Nanobody mutations against an ACB domain-containing protein

The target is an ACB domain-containing protein from Bangiophyceae.

Target sequence: MSLEQTFNKAAEEVKKLSSASNEDKLELYGYFKQAKEGDCSTQKPGGLFNQKEKAKWNAWNSKKGTSKEDAQRKYIEKVDQLCGTQFLQNVS

Starting nanobody, numbered sequentially along the chain: QVQLQESGGGLVQPGGSLRLSCAASGDVRSIDSVGWYRQSPGKQRELVATISDMFGAEHVYSVKGRFTISRENAKNAWYLQMNSLKPEDTGVYYCHADVFLYDESWGQGTQVTVSS

Predicted complex (target, then binder):
């Protein structure tokens, strides 16, 4: 499978996890956004009582400088670690 | 997939109360947070309140003290209790779920009309 096909398959498989930590979910989110959209181009969310969106923004922004391809690979690697899968090995 | 269905909207006088309900079905264990959004005529959809395991309940300033979001785990249901309603609260209220942070689901909306 192509890198992108594998990335998409990994993204569907990881949703079956029943026990991912908040930290693991945020790391996956950051790589997912970096893979899909590249470097974070939005401003950090302002205002009071917006902590979820601030955490998501920080997770994405912290991946700045990672190419879309490398972000796909990092995402797949993290899914393999969490799910016990071997998606990254199947990339051709 | 996660499906959401809202209910509880209606017509109410200023100062009155309504309770909106959002029922989830499908892969409900993948829901990370639920929020209520509203859309007034001629305006963009705006956040009203959210509730998540990570940060609990959060309400925008304009509804704080009047609206309360809550969760009933046994029913996979979320609620928005709306008290002291004002005409400016009129709009379509949408239930929204974050699914594994980067996916989302929306309900079809329920109309709330506050008028004298």
């Amino acid at each position: 499978m192509s890198l992108e096909q594998t990335f998409n398959k990994a993204a569907e498989e990881v949703k079956k996890l029943s026990s991912a930590s908040n930290e693991d979910k945020l790391e996956l989110y950051g790589y997912f956004k970096q893979a899909k959209e590249g470097d974070c181009s939005t401003q950090k969310p302002g205002g009071l009582f917006n902590q979820k969106e601030k955490a998501k923004w920080n997770a994405w922004n912290s991946k700045k400088g990672t190419s879309k391809e490398d972000a796909q690979r990092k995402y797949i690697e993290k899914v393999d670690q969490l799910c016990g899968t071997q998606f990254l090995q199947n990339v051709s | 997939q996660v499906q959401l269905q809202e209910s509880g909207g209606g017509l109410v006088q200023p100062g009155g109360s309504l309770r909106l309900s959002c029922a989830a079905s499908g892969d409900v264990r993948s829901i990370d947070s639920v929020g209520w959004y509203r859309q007034s005529p001629g305006k963009q959809r705006e956040l009203v309140a959210t509730i998540s395991d990570m940060f609990g309940a959060e309400h925008v300033y304009s509804v704080k003290g009047r609206f309360t979001i809550s969760r009933e785990n046994a029913k996979n249901a979320w609620y928005l209790q709306m008290n002291s309603l004002k005409p400016e609260d009129t709009g379509v209220y949408y239930c929204h779920a974050d699914v594994f942070l980067y996916d989302e689901s929306w309900g079809q909306g329920t109309q709330v009309t506050v008028s004298s």

Every structure and binding effect here is a computer prediction, not a measurement.

Problem: Is predicted binding up, down or flat after the nanobody mutations T50D, M54T, H59L and D98E?

Solution: Up, and this becomes the best design so far. In CDR2, D50 forms a salt bridge with target K52, where threonine had no steady contact. T54 hydrogen-bonds to target N22 but gives up methionine's contact with target L26, while L59, like histidine, only grazes target F49. In CDR3, E98 keeps aspartate's salt bridges to target K52 and K56. The added charge pairing plausibly helps, but this step cannot apportion the credit.

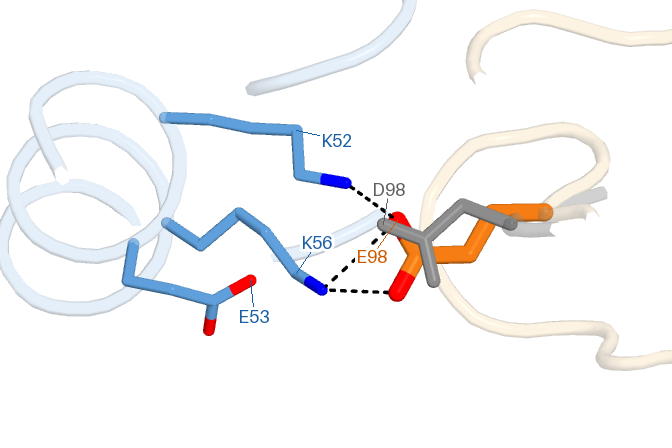
D98E beside target K52, E53 and K56, with the old side chain gray, the new one orange and target residues blue. These views use one predicted model apiece and draw its polar contacts as dashes; the text follows the consensus of the predictions, so the two can differ.

Problem: Does F100W compromise predicted binding relative to the best design so far?

Solution: No, it roughly matches it, and F100 stays. Both rings at this CDR3 position lie against target V14, K15, L17, A20, K25 and L28, a patch of nonpolar side chains and lysine stems. The patch seems to accommodate the larger ring without rewarding it.

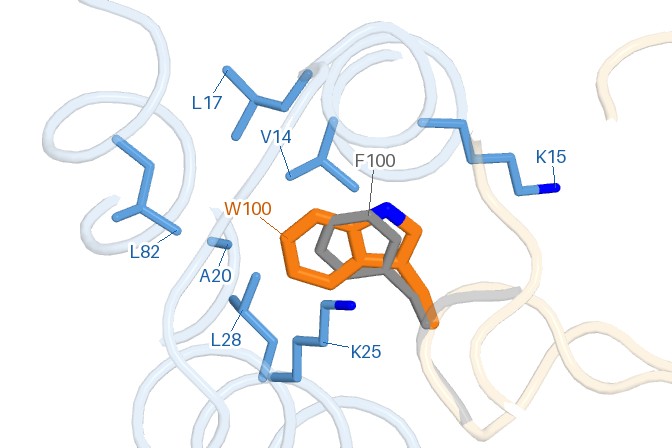
F100W among target V14, K15, L17, A20, K25 and L28.

Problem: Comment on whether S30Q favours or disfavours modelled binding to the target.

Solution: It does neither, so S30 is kept. This CDR1 serine only brushes target K15, whereas glutamine rests against it and hydrogen-bonds to its backbone. The new bond may merely replace one with water.

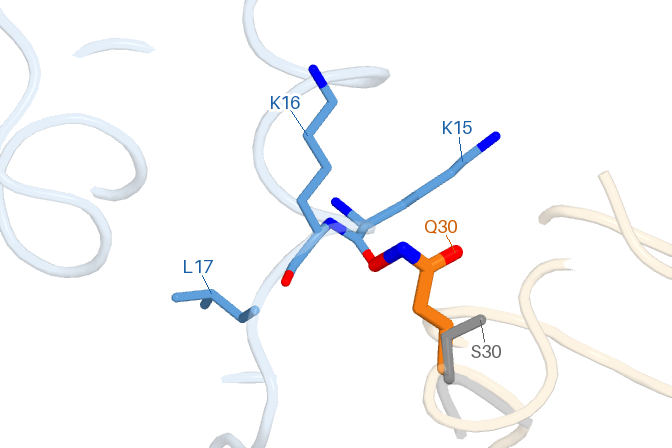
S30Q near target K15, K16 and L17.

Problem: After Y102L, is computed binding up, down or flat?

Solution: Up, and L102 is carried forward. The CDR3 tyrosine touched target K15, Y29 and F32 and hydrogen-bonded to target Y75. Leucine retains only the packing against Y29 and F32. Lost contacts do not explain a gain, but a compact nonpolar side chain may fit these aromatic rings more comfortably, with no hydroxyl to bury.

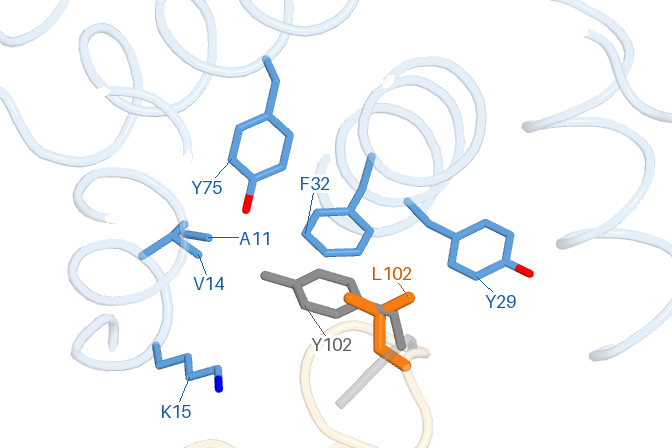
Y102L with target K15, Y29, F32 and Y75.

Problem: Compared with the best design so far, does D32W compromise predicted binding?

Solution: Yes, severely, and D32 stays. This CDR1 aspartate lies against target K25 and forms a salt bridge with it. Tryptophan instead reaches target L26, Y29 and K56, which the nanobody's L101 already covers, and the CDR3 contacts shift. Losing the charge pair and crowding the neighbouring loop probably both cost something.

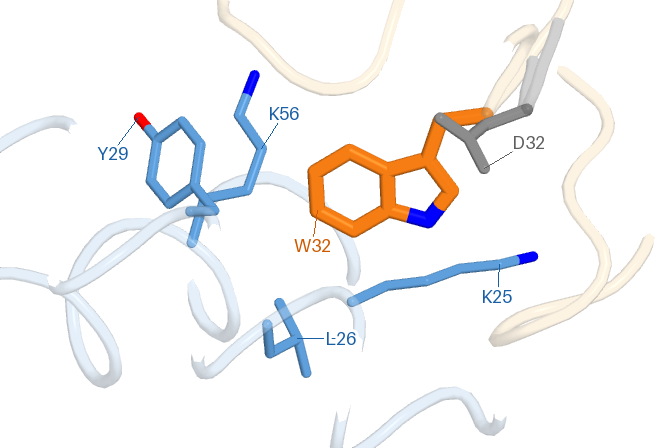
D32W with target K25, L26, Y29 and K56.

Problem: Comment on whether L101N is expected to favour or disfavour binding.

Solution: The prediction is that it strongly disfavours binding, so it is dropped. In CDR3, L101 nestles against target K25, L26, Y29 and K56, and its backbone hydrogen-bonds to K56. Asparagine ends up by target F32 and Y75, hydrogen-bonding to the latter, while the nanobody's F100 loses target V14 and L28. Leucine's nonpolar fit appears to hold the loop in place.

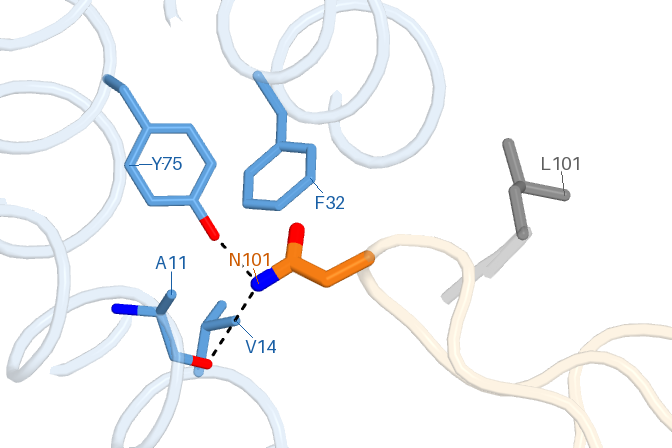
L101N near target A11, V14, F32 and Y75, with the old binder laid onto the new pose.

Problem: With D32W, T54Y, L101W and L102M together, is predicted binding up, down or flat?

Solution: Far down, and none is kept. W32 hydrogen-bonds to target N22 but forfeits the salt bridge to target K25. Y54 trades a hydrogen bond with N22 for one with target E23. W101 leaves K25, L26 and K56 on the target to lie against Y29 and F32, and M102 shifts from target Y29 toward K33. D32W is damaging alone, so the others' shares are unknown.

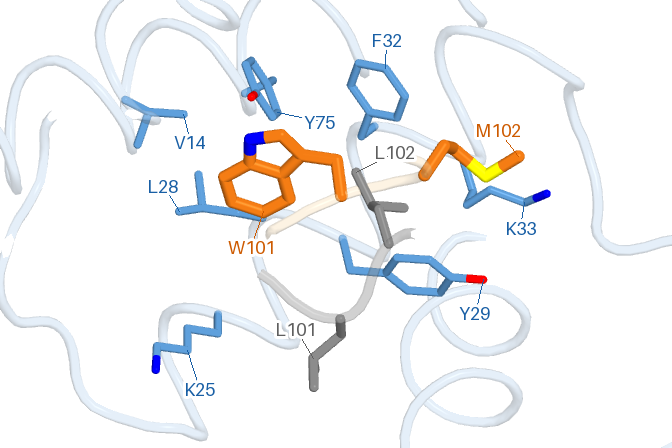
L101W and L102M near target K25, Y29, F32 and K33, with the old binder laid onto the new pose.

Problem: Does D50Q compromise modelled binding relative to the best design so far?

Solution: Yes, it compromises it, and D50 remains. Neutral glutamine only skims target F49 and K52, so the salt bridge to K52 disappears, as does the hydrogen bond from nanobody S33 to that lysine. This suggests that a negative charge matters at position 50.

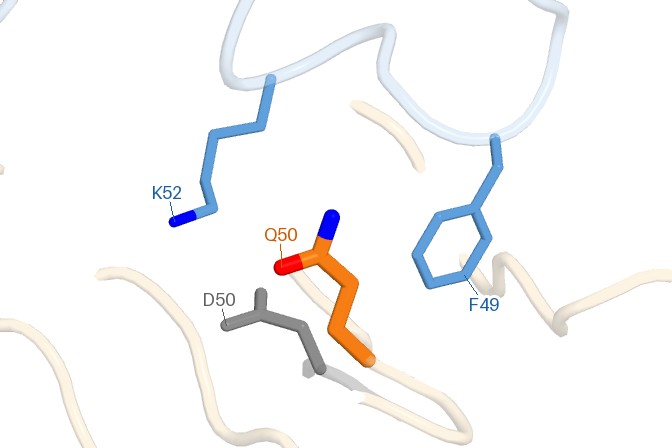
D50Q beside target F49 and K52.

Problem: Comment on whether R29K, S30P, E98D and F100L jointly favour or disfavour predicted binding.

Solution: They heavily disfavour it and are discarded. In CDR1, K29 now meets target K15 and P30 meets target S18, where the old residues made only glancing contact. D98 keeps the salt bridge to target K52 but loses K56. L100 holds target V14 and K15 but no longer reaches L17, A20, K25 or L28. The shorter CDR3 side chains are plausible causes, though this step isolates neither.

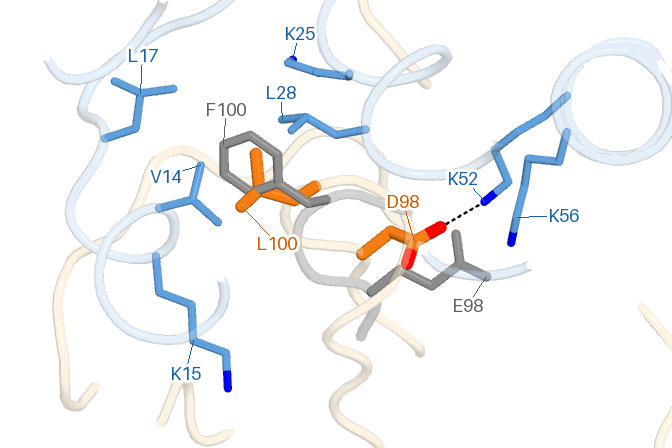
F100L and E98D with target V14, K15, L17, K25, L28, K52 and K56.

Problem: Is computed binding up, down or flat after E98D alone?

Solution: Sharply down, so E98 stays. Aspartate still pairs with target K52 and K56, and still sits near the like-charged target E53. However, nanobody L101 loses its packing and backbone hydrogen bond with K56, and nanobody V99 leaves target K15. Glutamate's extra methylene may let the charges meet without straining CDR3. The starting design held L101 against K56 even with D98, so that effect depends on context.

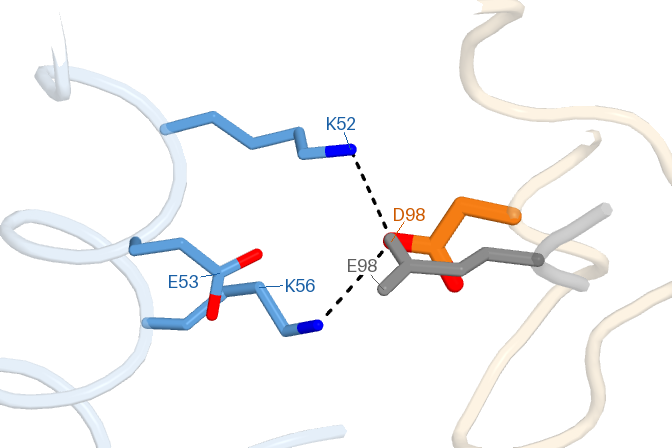
E98D with target K52, E53 and K56.

Problem: Does S30N compromise predicted binding against the best design so far?

Solution: Yes, it weakens it in the model, and S30 is retained. Asparagine swaps serine's faint touch on target K15 for a hydrogen bond to the backbone of target L17. Meanwhile nanobody V99 loses K15 and nanobody F100 loses target A20. The bond may come at the price of nudging CDR3 out of place.

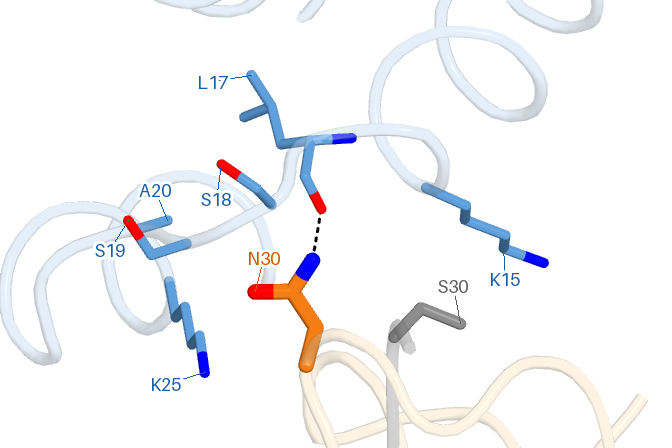
S30N near target K15, L17, S18 and A20.

Problem: Comment on whether the combination of R29K, D53A, E58Q and L102I favours or disfavours modelled binding.

Solution: It greatly disfavours it and is not adopted. K29 and A53 lose slight contacts with target S18 and K25, respectively, and I102 meets target Y29 and F32 as leucine did. The clearest change is in CDR2, where E58 hydrogen-bonded to the backbone of target N50, Q51 and K52, but Q58 only grazes that region. A carboxylate may suit this stretch of backbone better, although E58Q is not tested alone.

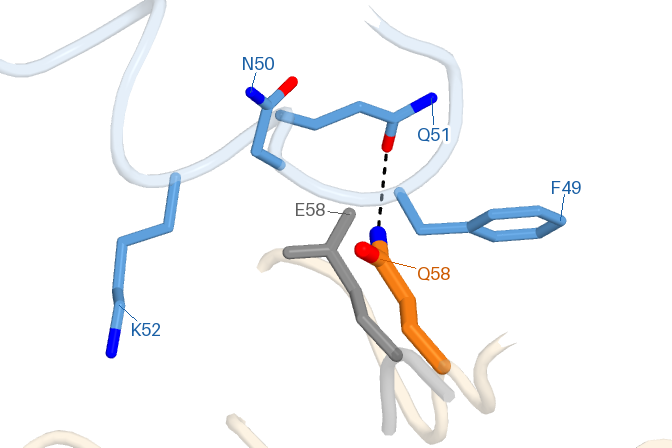
E58Q beside target F49, N50, Q51 and K52.

Problem: After S33Y, F55D, E98Q and L102W, is predicted binding up, down or flat?

Solution: Far down, and the set is rejected. The model cannot place this nanobody reliably, so its new contacts are unknown. Previously, S33 hydrogen-bonded to target K52, F55 lay against target Q51, K52 and A55, E98 paired with target K52 and K56, and L102 met target Y29 and F32. Disturbing so much around K52 may be the trouble, but no single mutation can be blamed.

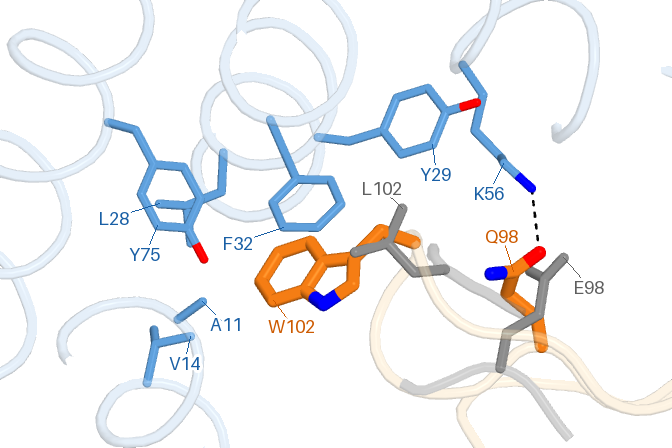
L102W and E98Q with target Y29, F32, K56 and Y75.

Problem: Do R29T, T54N, F55L and L59T compromise computed binding relative to the best design so far?

Solution: Yes, by a wide margin, and none is carried forward. Again no trustworthy arrangement of the complex emerges. R29 and L59 only brushed the target, while T54 hydrogen-bonded to target N22 and F55 covered target Q51, K52 and A55. Both this step and the previous one remove the F55 ring, which hints at its value without establishing it.

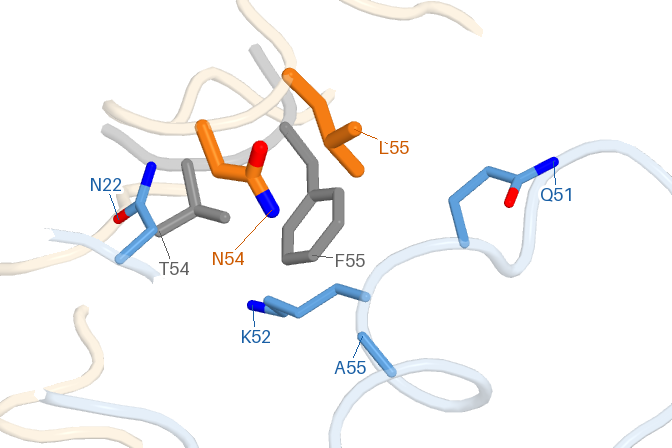
F55L and T54N with target N22, Q51, K52 and A55.

Problem: Comment on whether S33E favours or disfavours predicted binding to the target.

Solution: It strongly disfavours it, so S33 stays. Glutamate turns this CDR1 serine's hydrogen bond with target K52 into a salt bridge. But nanobody D50 loses its own bridge to K52, and nanobody E58 loses its bonds to the backbone of target N50 and Q51. With D50 and E98 already serving that lysine, another acid probably competes with them.

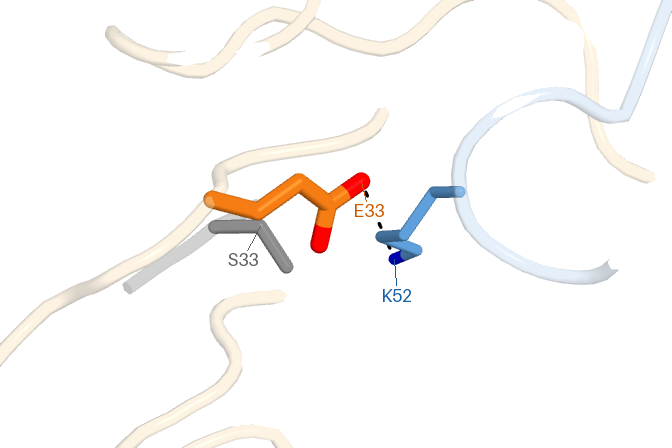
S33E beside target K52.

Problem: Is modelled binding up, down or flat after T54M?

Solution: Up, and this becomes the best design so far. Restoring the original CDR2 methionine gives up the hydrogen bond to target N22, but keeps the packing there and regains target L26. Covering that leucine seems worth more than the polar contact. The first step may therefore have improved despite M54T.

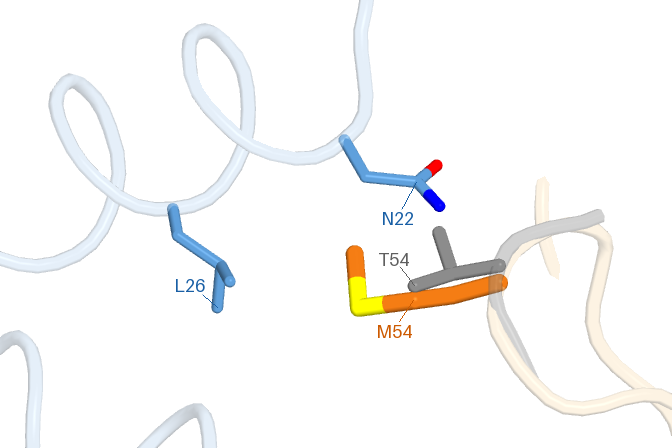
T54M with target N22 and L26.

Problem: Does F100R compromise predicted binding relative to the best design so far?

Solution: Yes, drastically, and F100 is kept. Arginine abandons target V14, L17, A20, K25 and L28, touching only K15, whose positive charge it shares. Nanobody E104 also loses its salt bridge to K15. A cation appears ill suited to a greasy patch flanked by lysines.

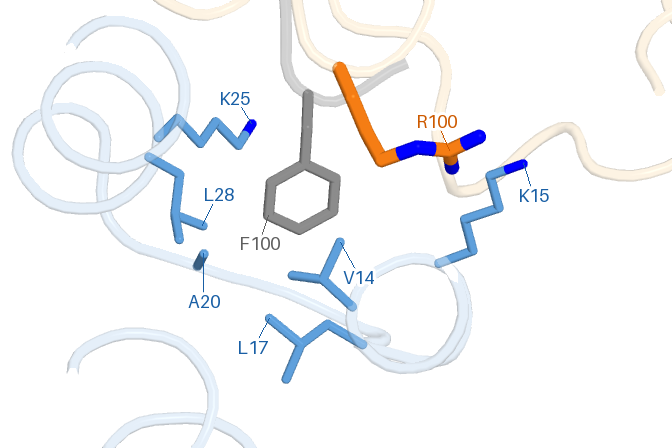
F100R with target V14, K15, L17, A20, K25 and L28.

Problem: Comment on whether D50T, L59H, E98D and F100R together favour or disfavour computed binding.

Solution: They disfavour it greatly and are set aside. T50 loses the salt bridge to target K52, H59 loses a light touch on target F49, and R100 retains only target K15. D98 still pairs with target K52 and K56, but nanobody D53 and E104 lose their bridges to target K25 and K15. The result agrees with the separate losses from E98D, F100R and removing the charge at position 50.

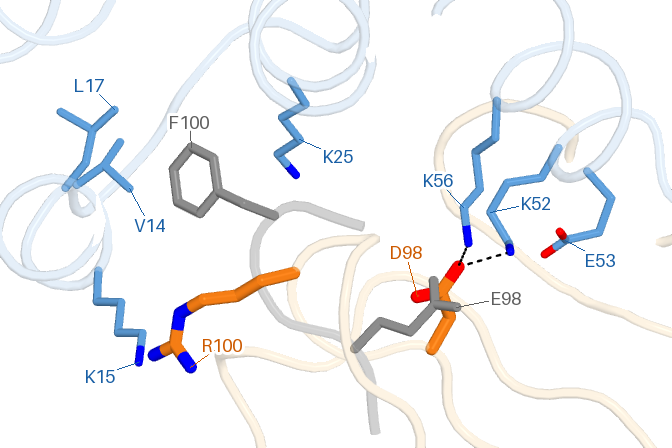
F100R and E98D with target V14, K15, L17, K25, K52, E53 and K56.

Problem: Is predicted binding up, down or flat after L59H, E98D, V99I and F100R?

Solution: Far down, and the best design so far is unchanged. H59 grazes target F49 as leucine did, and D98 keeps its lysine partners. I99 loses valine's contact with target K15, R100 touches only K15, and the salt bridges from nanobody D53 and E104 vanish again. Keeping D50 does not rescue the design, probably because E98D and F100R are each costly alone.

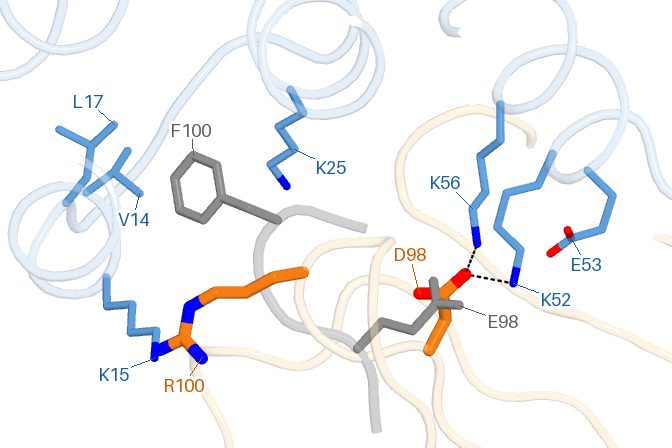
F100R and E98D near target V14, K15, L17, K25, K52, E53 and K56.

The best design overall is the one from the T54M step, which differs from the start by T50D, H59L, D98E and Y102L. Its interface is modelled with confidence, and it is predicted to bind far better than the starting nanobody.

Final sequence: QVQLQESGGGLVQPGGSLRLSCAASGDVRSIDSVGWYRQSPGKQRELVADISDMFGAELVYSVKGRFTISRENAKNAWYLQMNSLKPEDTGVYYCHAEVFLLDESWGQGTQVTVSS

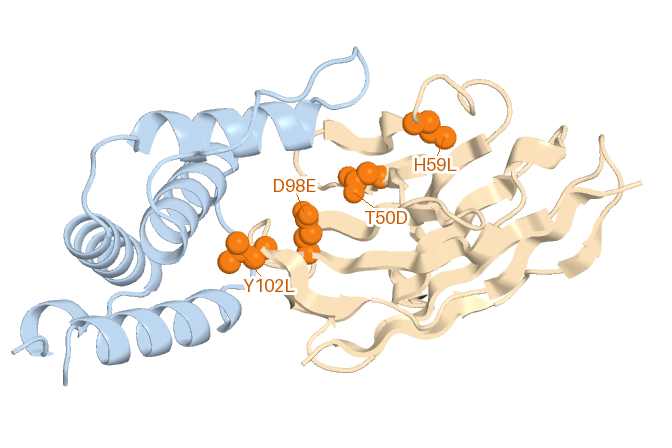
The whole final complex, with the target pale blue, the nanobody pale orange and the side chains that differ from the start as orange spheres.

Against this target, the predictions favour a nonpolar CDR3 core. Nanobody position 100 wants an aromatic ring, F or W, for the patch around target V14, L17 and L28. Leucine suits position 101, against target L26 and Y29, and position 102, against target Y29 and F32. In CDR2, methionine at 54 covers target L26, and F55 seems worth keeping, though it is never changed alone.

Around that core, the predictions favour well-placed acids facing the target's lysines: D32 for K25, D50 for K52, and glutamate rather than aspartate at 98 for K52 and K56. Nanobody D53, E58 and E104 add polar contacts whose individual worth is untested, and a small, neutral serine suits position 33.

The predictions argue against arginine at 100, asparagine at 101, tryptophan at 32 and a further acid crowding target K52. New hydrogen bonds from position 30 bring no predicted gain, and an added contact is a poor trade when it displaces those already in place.